The target is an anti-sigma factor antagonist from Marinactinospora thermotolerans, and the binder is a 115-residue nanobody. All the structures and binding changes here come from computation, not experiment.

Target sequence: MHAPCAHDAPLLVPAPVEIDMDVADEFGRHLTEAIAAGPRRVIVDMTRTVFCDSSGISAIMAAFNRIHAGGPLLCLAAPHPRVRRVLTIVGLDLLMPVHADLDEALTG

Starting nanobody: QVQLVESGGALVQPGGSLRLSCAASGFTDPILYMRWYRQAPGKEREWVAGMLVLINLPSYEDSVKGRFTISRDDARNTVYLQMNSLKPEDTAVYYCNVLSRRDYWGQGTQVTVSS

Co-folded model of the target and the binder:
Amino acid sequence: MHAPCAHDAPLLVPAPVEIDMDVADEFGRHLTEAIAAGPRRVIVDMTRTVFCDSSGISAIMAAFNRIHAGGPLLCLAAPHPRVRRVLTIVGLDLLMPVHADLDEALTG
Amino acid sequence: QVQLVESGGALVQPGGSLRLSCAASGFTDPILYMRWYRQAPGKEREWVAGMLVLINLPSYEDSVKGRFTISRDDARNTVYLQMNSLKPEDTAVYYCNVLSRRDYWGQGTQVTVSS
């Protein structure tokens, strides 16, 4: 089996350890840039993330809403249970895939 | 039958303010997100602001942050967009969008910012 073409490969955007108001704007800019680069998938790599507040949620939602028809699929890889619970409580899992591990997001 | 009725669009001078409203009725599935989009002549429709309904969490496009405020009246199923410090670049048809099982769109309301 051939690996996907280089432009078909997912683009990983590493998330901060704590996503709060101090870093949310910069994190959001990185997401927006990744979406604009035009991959089929953008994966927010939250494997190191242990905290995400409402400013982080707003940054993710702003990035999600900037995706046009035919644009990238935005996915979250959030293994930390408390972070994934926050994402689920606010309903993000109803809008985009939220994976418990990065390997699921990469094959997906 | 789902209905989205926008109102409040007008002609205003630069620096002025407007308040748009969108009344939503007829939904049988949960409403996930209530949004405002706009489309200027010759341009694609672009997202402006949104409200994640479960927790009333607003989010905004960078160009409108600090000038526009989205809010919601839970009792009336109505979302508002308060637009302050309006610029000519804000001229567009503004559309209400409700994301439930799928996207639902209003007919649009014209906002014109001109001297």

Residues are numbered sequentially along each chain, without an antibody numbering scheme. The nanobody starts out against a mostly helical face of the target. In CDR2, Leu52, Leu54 and Ile55 gather around target Val90, Leu57 meets target Ile57, and Pro58 and Ser59 sit by target Ser58. From CDR1, Tyr33 and Arg35 hydrogen-bond to target Asn65 while Leu32 rests on target Leu94. Leu99 in CDR3 touches target Leu95. The framework adds Trp47, lying against target Ala62 and Asn65, and salt bridges from Glu61 to target Arg66 and Lys65 to target Asp25.

Each variant mutates the nanobody and is compared with the baseline, the best design so far. We begin with the starting design in that role.

Would the nanobody bind better or worse after Asp29 to Ser and Tyr33 to Glu?

Result: Far worse, by prediction, with no reliable binding pose. Asp29 has no lasting target contact, but Tyr33 covers target Met61 as well as bonding to Asn65. Putting a charge beside that greasy methionine is the likelier problem, though the mutations are not separated.

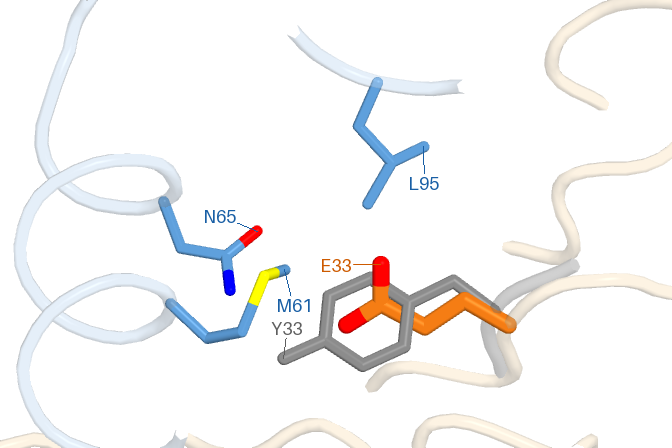
Tyr33 to Glu on the baseline pose near target Met61, Asn65 and Leu95, with the old side chain gray, the new one orange and target residues blue. These views use one predicted model apiece and draw its polar contacts as dashes; the description keeps to bonds found in a majority of the models.

What's the predicted binding outcome of Met34 to Val?

Result: No meaningful shift. Although it sits between two residues that bond to the target, position 34 makes no steady contact with either side chain. The baseline keeps Met34.

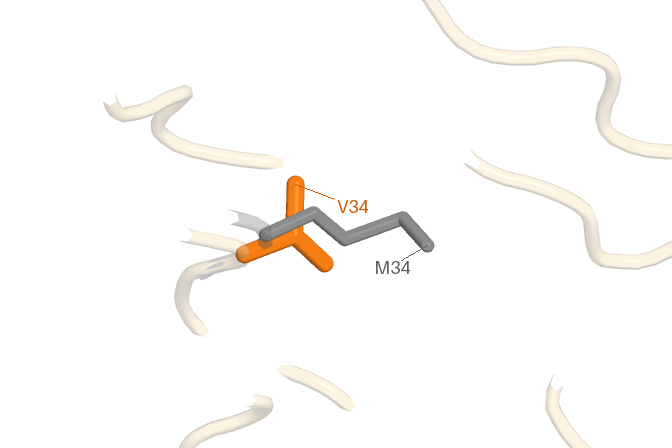
Met34 to Val, with no target residue near enough to draw.

Is the variant with Arg35 to His and Leu54 to His predicted to bind less well than the baseline?

Result: Yes, much less well, and its position on the target becomes uncertain. Histidine lacks the reach of the arginine that bonds to target Asn65, and it is a more polar neighbor than leucine for target Val90. Either change could be responsible.

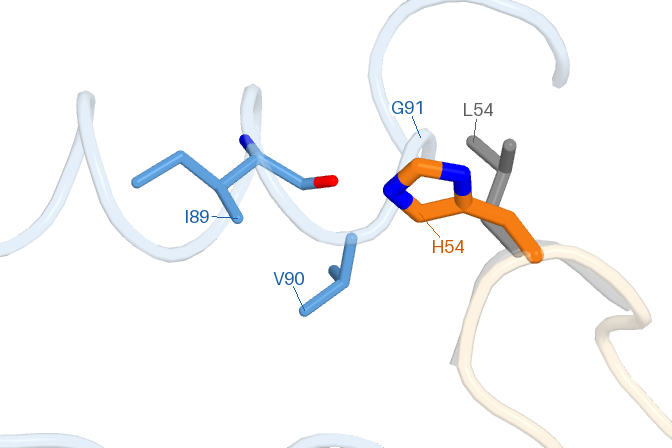
Leu54 to His on the baseline pose, beside target Ile89, Val90 and Gly91.

Would binding be better or worse after Tyr33 to Phe, Ile55 to Phe and Leu57 to Ser?

Result: Much worse in the model, which finds no convincing placement. Phe33 lacks the hydroxyl for bonding to target Asn65, Phe55 brings a bulky ring toward target Val90, and Ser57 offers little to cover target Ile57. With three contacts altered, none can be singled out.

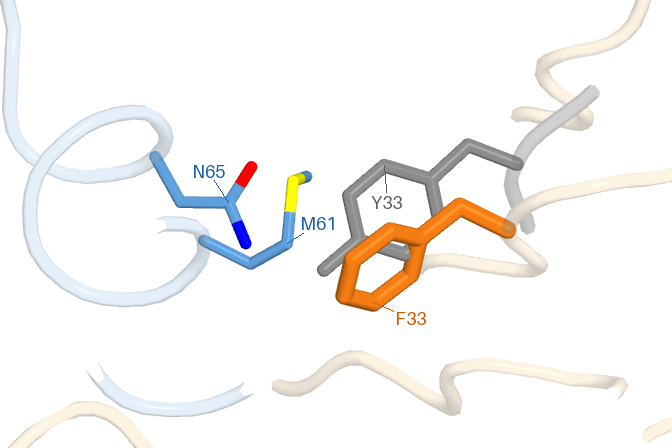
Tyr33 to Phe beside target Met61 and Asn65.

What does Ile31 to Pro do to predicted binding?

Result: Very little. Neither residue holds a contact with the target, and CDR1 apparently tolerates proline's backbone constraint here. Ile31 stays.

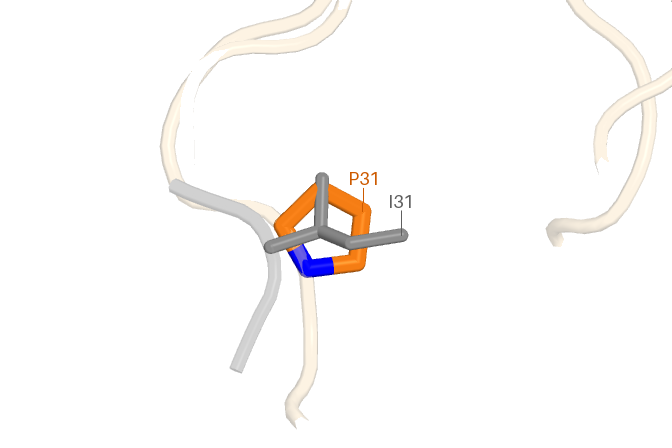
Ile31 to Pro, with no target residue within drawing range.

Does the variant with Leu52 to Met and Pro58 to Thr bind less well than the baseline?

Result: Yes, far less well by prediction, with no dependable pose. Leu52 rests against target Val90, and the backbone of Pro58 hydrogen-bonds to target Ser58. Methionine is still hydrophobic but more flexible, and losing proline frees the backbone, so the pair may loosen CDR2.

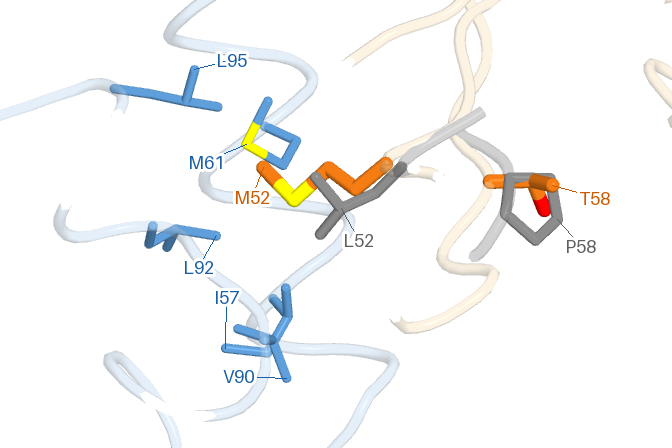
Leu52 to Met and Pro58 to Thr on the baseline pose, with target Ile57, Met61, Val90, Leu92 and Leu95.

Would the nanobody fare better or worse after Tyr33 to Pro and Ile55 to Leu?

Result: Far worse in predicted binding, and no clear pose emerges. Proline cannot supply tyrosine's hydrogen bond to target Asn65 and may distort the backbone. Leu55 looks the milder change, although it reshapes a contact with target Val90.

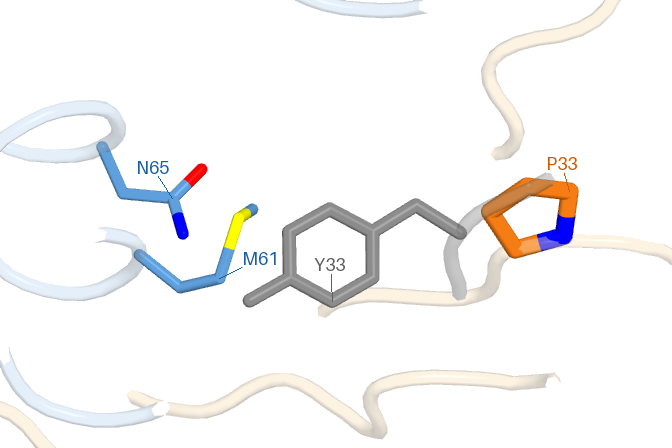
Tyr33 to Pro on the baseline pose, near target Met61 and Asn65.

What's the binding outcome of Leu32 to Ile, Leu52 to Gly and Ile55 to Thr?

Result: A large predicted reduction, with the nanobody no longer reliably placed. Gly52 and Thr55 strip hydrophobic surface from around target Val90, while Ile32 changes the shape offered to target Leu94. Thinning this oily cluster is a plausible cause.

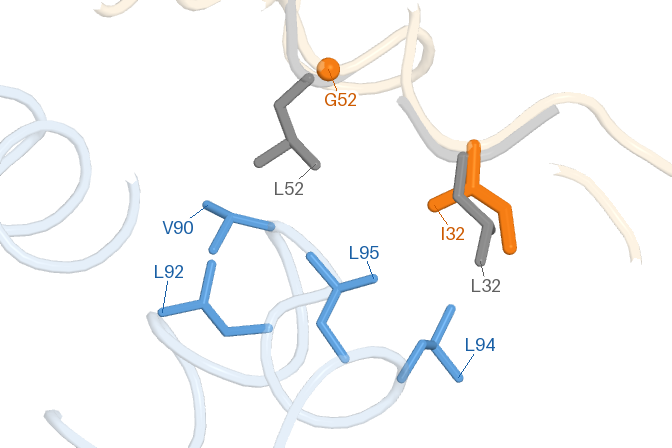
Leu32 to Ile and Leu52 to Gly on the baseline pose, with target Val90, Leu92, Leu94 and Leu95.

Does the variant with Tyr33 to Gln, Arg35 to Thr and Leu99 to Ile bind less well than the baseline?

Result: No, it is predicted to bind better. Gln33 keeps the hydrogen bond to target Asn65 but gives up the tyrosine's contact with Met61, while Thr35 only grazes Asn65. Ile99 lies against target Phe64, where Leu99 met target Leu95.

Unchanged residues gain contacts too. Tyr37 bonds to the backbone of target Asn65, Trp47 reaches target Arg66, and Leu52 picks up target Met61. Smaller side chains at 33 and 35 may let the surfaces settle together, but no single mutation can claim the gain. All three enter the baseline.

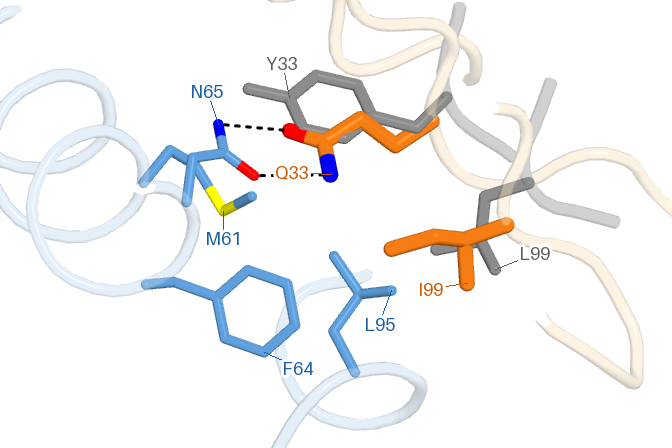
Tyr33 to Gln and Leu99 to Ile among target Met61, Phe64, Asn65 and Leu95.

Would binding be better or worse after Leu32 to Asn, Ile99 to Leu and Arg101 to Lys?

Result: Far worse, according to the model, and the pose is unresolved. Leu32 now covers target Leu94 and Leu95, a poor setting for polar asparagine. Leu99 also undoes the isoleucine that meets target Phe64. Arg101 has no steady contact, making it the least likely cause.

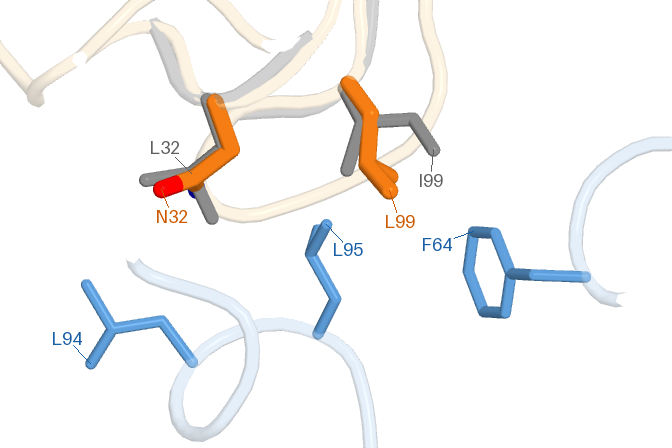
Ile99 to Leu and Leu32 to Asn on the baseline pose, near target Phe64, Leu94 and Leu95.

What's the predicted outcome of Thr35 to Ser, Leu57 to Ile and Ser59 to Phe?

Result: A reduction in binding. Ser35 brushes target Asn65 much as threonine does. Residue 57 trades target Ser54 and Ile57 for Val90, and Phe59 adds target Met61 to its contact with Ser58. Meanwhile Trp47 loses target Arg66 and Leu54 loses target Val90, so the new contacts seem to come at the expense of existing ones.

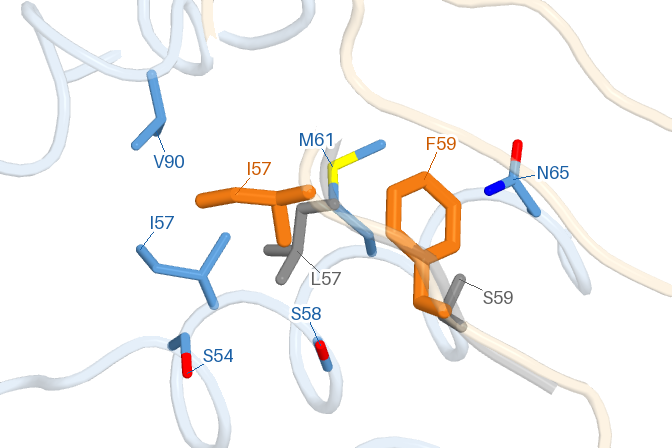
Ser59 to Phe and Leu57 to Ile, with target Ser54, Ile57, Ser58, Met61, Asn65 and Val90.

Is the variant with Leu32 to Arg, Leu54 to Ile and Pro58 to Leu expected to bind less well than the baseline?

Result: Yes, much less well, with no trustworthy pose. Arg32 brings a charge to target Leu94 and Leu95. The other mutations reshape the contact with target Val90 and remove the proline whose backbone bonds to target Ser58. Any of these could contribute.

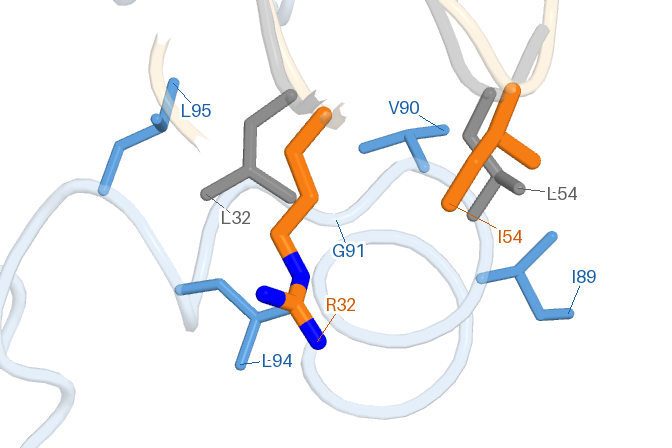
Leu32 to Arg and Leu54 to Ile beside target Ile89, Val90, Gly91, Leu94 and Leu95.

Would the nanobody bind better or worse after Thr35 to Arg alone?

Result: Far worse, the model predicts. Threonine only skims target Asn65, and the arginine does not recover its original bond there. It bonds instead to the backbone of target Ala69 and Gly71, with the nanobody in a different pose. In this background, the long side chain seems to favor a poorer arrangement.

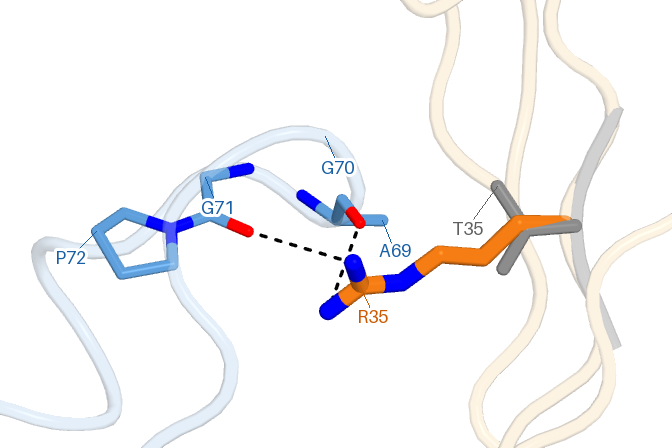
Thr35 to Arg, with the baseline overlaid on the variant's pose, near target Ala69, Gly70, Gly71 and Pro72.

What's the binding outcome of Gln33 to Tyr?

Result: A large predicted reduction, leaving no well-defined pose. Both residues have bonded to target Asn65, but tyrosine did so alongside Arg35 and Leu99. With Thr35 and Ile99 the interface may no longer accommodate the ring, and glutamine is clearly preferred.

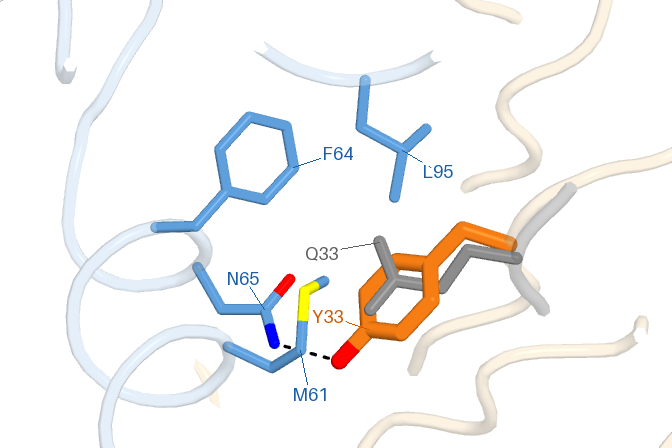
Gln33 to Tyr among target Met61, Phe64, Asn65 and Leu95.

Does the variant with Pro58 to Trp and Ile99 to Phe bind less well than the baseline?

Result: Yes, far less well by prediction, and it finds no settled position. Large rings replace the proline beside target Ser58 and the isoleucine against target Phe64. Crowding at either site, or a change in CDR2's shape, could explain it.

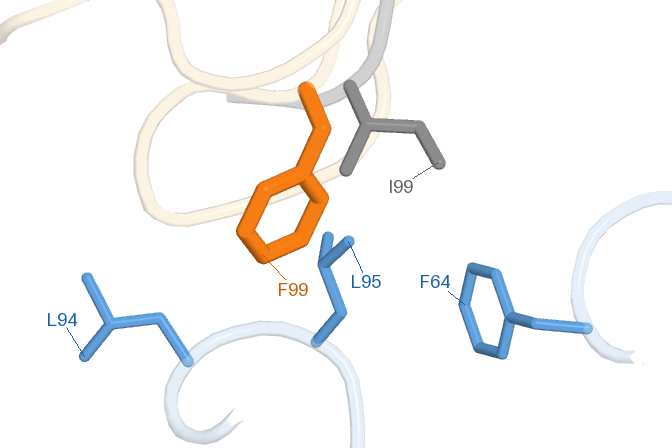
Ile99 to Phe near target Phe64, Leu94 and Leu95.

Would binding be better or worse after Leu57 to Ile alone?

Result: Worse, in the model. The new side chain still touches target Ile57 but exchanges Ser54 for Val90, and the pose shifts. Isoleucine branches closer to the backbone than leucine, so shape probably matters as well as hydrophobicity. This mutation could also account for the decline when it came with Ser35 and Phe59.

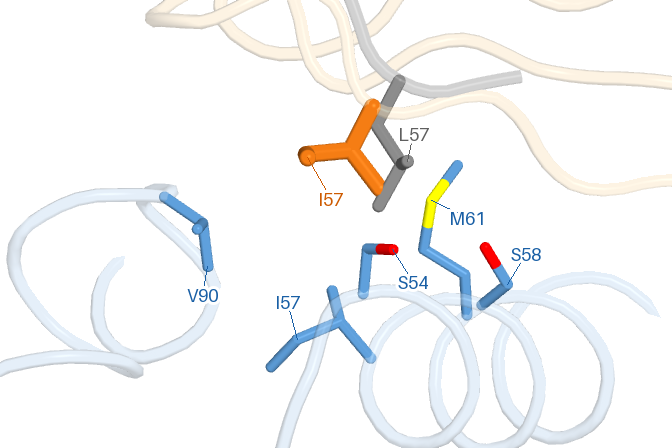
Leu57 to Ile beside target Ser54, Ile57, Ser58, Met61 and Val90.

What's the predicted binding outcome of Asp103 to Glu?

Result: An improvement. This CDR3 side chain keeps its charge and grows by one carbon, but neither version touches the target steadily, so the contacts do not explain the gain. Glu103 joins the baseline.

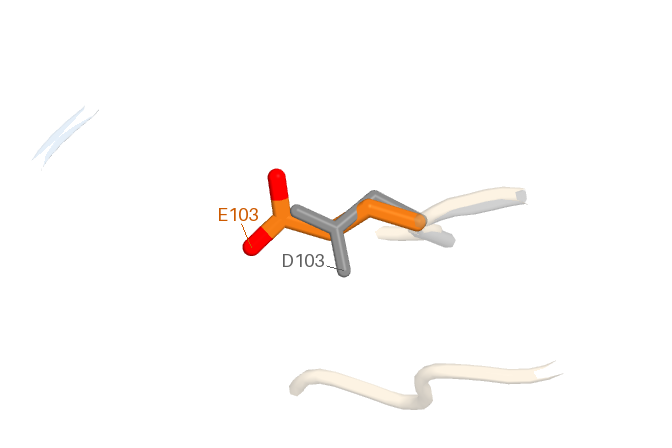
Asp103 to Glu, with no target residue close enough to show.

Does the variant with Pro30 to Arg and Gln33 to Leu bind less well than the baseline?

Result: Yes, predicted binding is weaker. Arg30 makes only a glancing contact with target Leu94, where proline made none. Leu33 nestles against target Phe64 and Leu95 but cannot hydrogen-bond to Asn65, and Ser59 loses touch with target Ser58. The added hydrophobic contact apparently fails to make up for these losses.

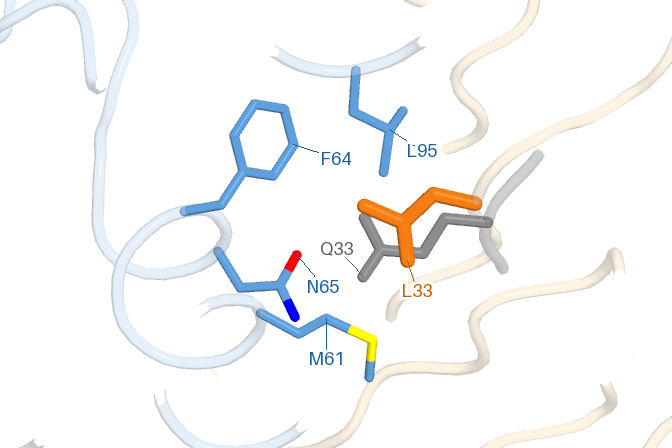
Gln33 to Leu among target Met61, Phe64, Asn65 and Leu95.

Would the nanobody bind better or worse after Thr35 to Arg and Ser59 to Val?

Result: Far better, by prediction. Arg35 turns threonine's faint contact into a hydrogen bond with target Asn65. Val59 keeps serine's contact with target Ser58 and adds Met61 and Ala62, although Pro58 loses its backbone bond to target Ser58.

Arg35 alone was strongly disfavored, so valine's compact hydrophobic fit may hold the pose in which arginine can reach Asn65. However, Val59 is never tested alone, and Glu103 has arrived since that earlier test. Both mutations are kept.

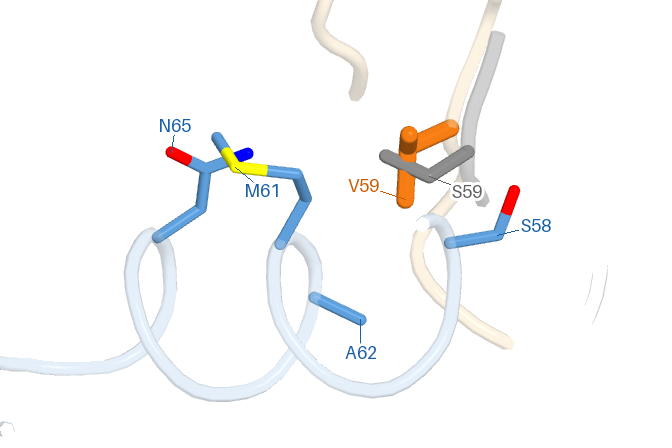
Ser59 to Val beside target Ser58, Met61, Ala62 and Asn65.

This variant is the best overall, with a confidently modelled interface and far better predicted binding than the start. Its net mutations are Tyr33 to Gln, Ser59 to Val, Leu99 to Ile and Asp103 to Glu, with position 35 back at arginine.

Final nanobody: QVQLVESGGALVQPGGSLRLSCAASGFTDPILQMRWYRQAPGKEREWVAGMLVLINLPVYEDSVKGRFTISRDDARNTVYLQMNSLKPEDTAVYYCNVISRREYWGQGTQVTVSS

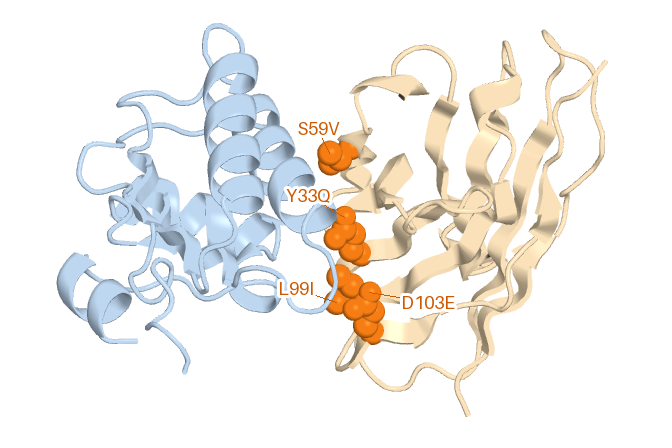
The final complex, with the target pale blue, the nanobody pale orange and side chains that differ from the start as orange spheres.

For this target, the predictions favor aliphatic side chains around a polar anchor at target Asn65. Gln33 and Arg35 supply the hydrogen bonds to it, though the arginine's value depends on the rest of the design. Nearby, Val59 fits against target Ser58, Met61 and Ala62, Trp47 lies along target Ala62, Asn65 and Arg66, and Glu61 pairs with target Arg66.

The hydrophobic cover comes from Leu52, Leu54 and Ile55 around target Val90, Leu57 on target Ile57, Leu32 on target Leu94 and Leu95, and Ile99 on target Phe64 and Leu95. Away from the contacts, Glu103 is favored for unclear reasons, and positions 31 and 34 tolerate the changes tried.

Single mutations argue against isoleucine at 57, tyrosine at 33 alongside Thr35 and Ile99, and restoring Arg35 by itself. Less directly, the combined variants argue against polar or charged residues at 32, stripping the cover from target Val90, replacing Pro58, and large rings at 55, 59 or 99.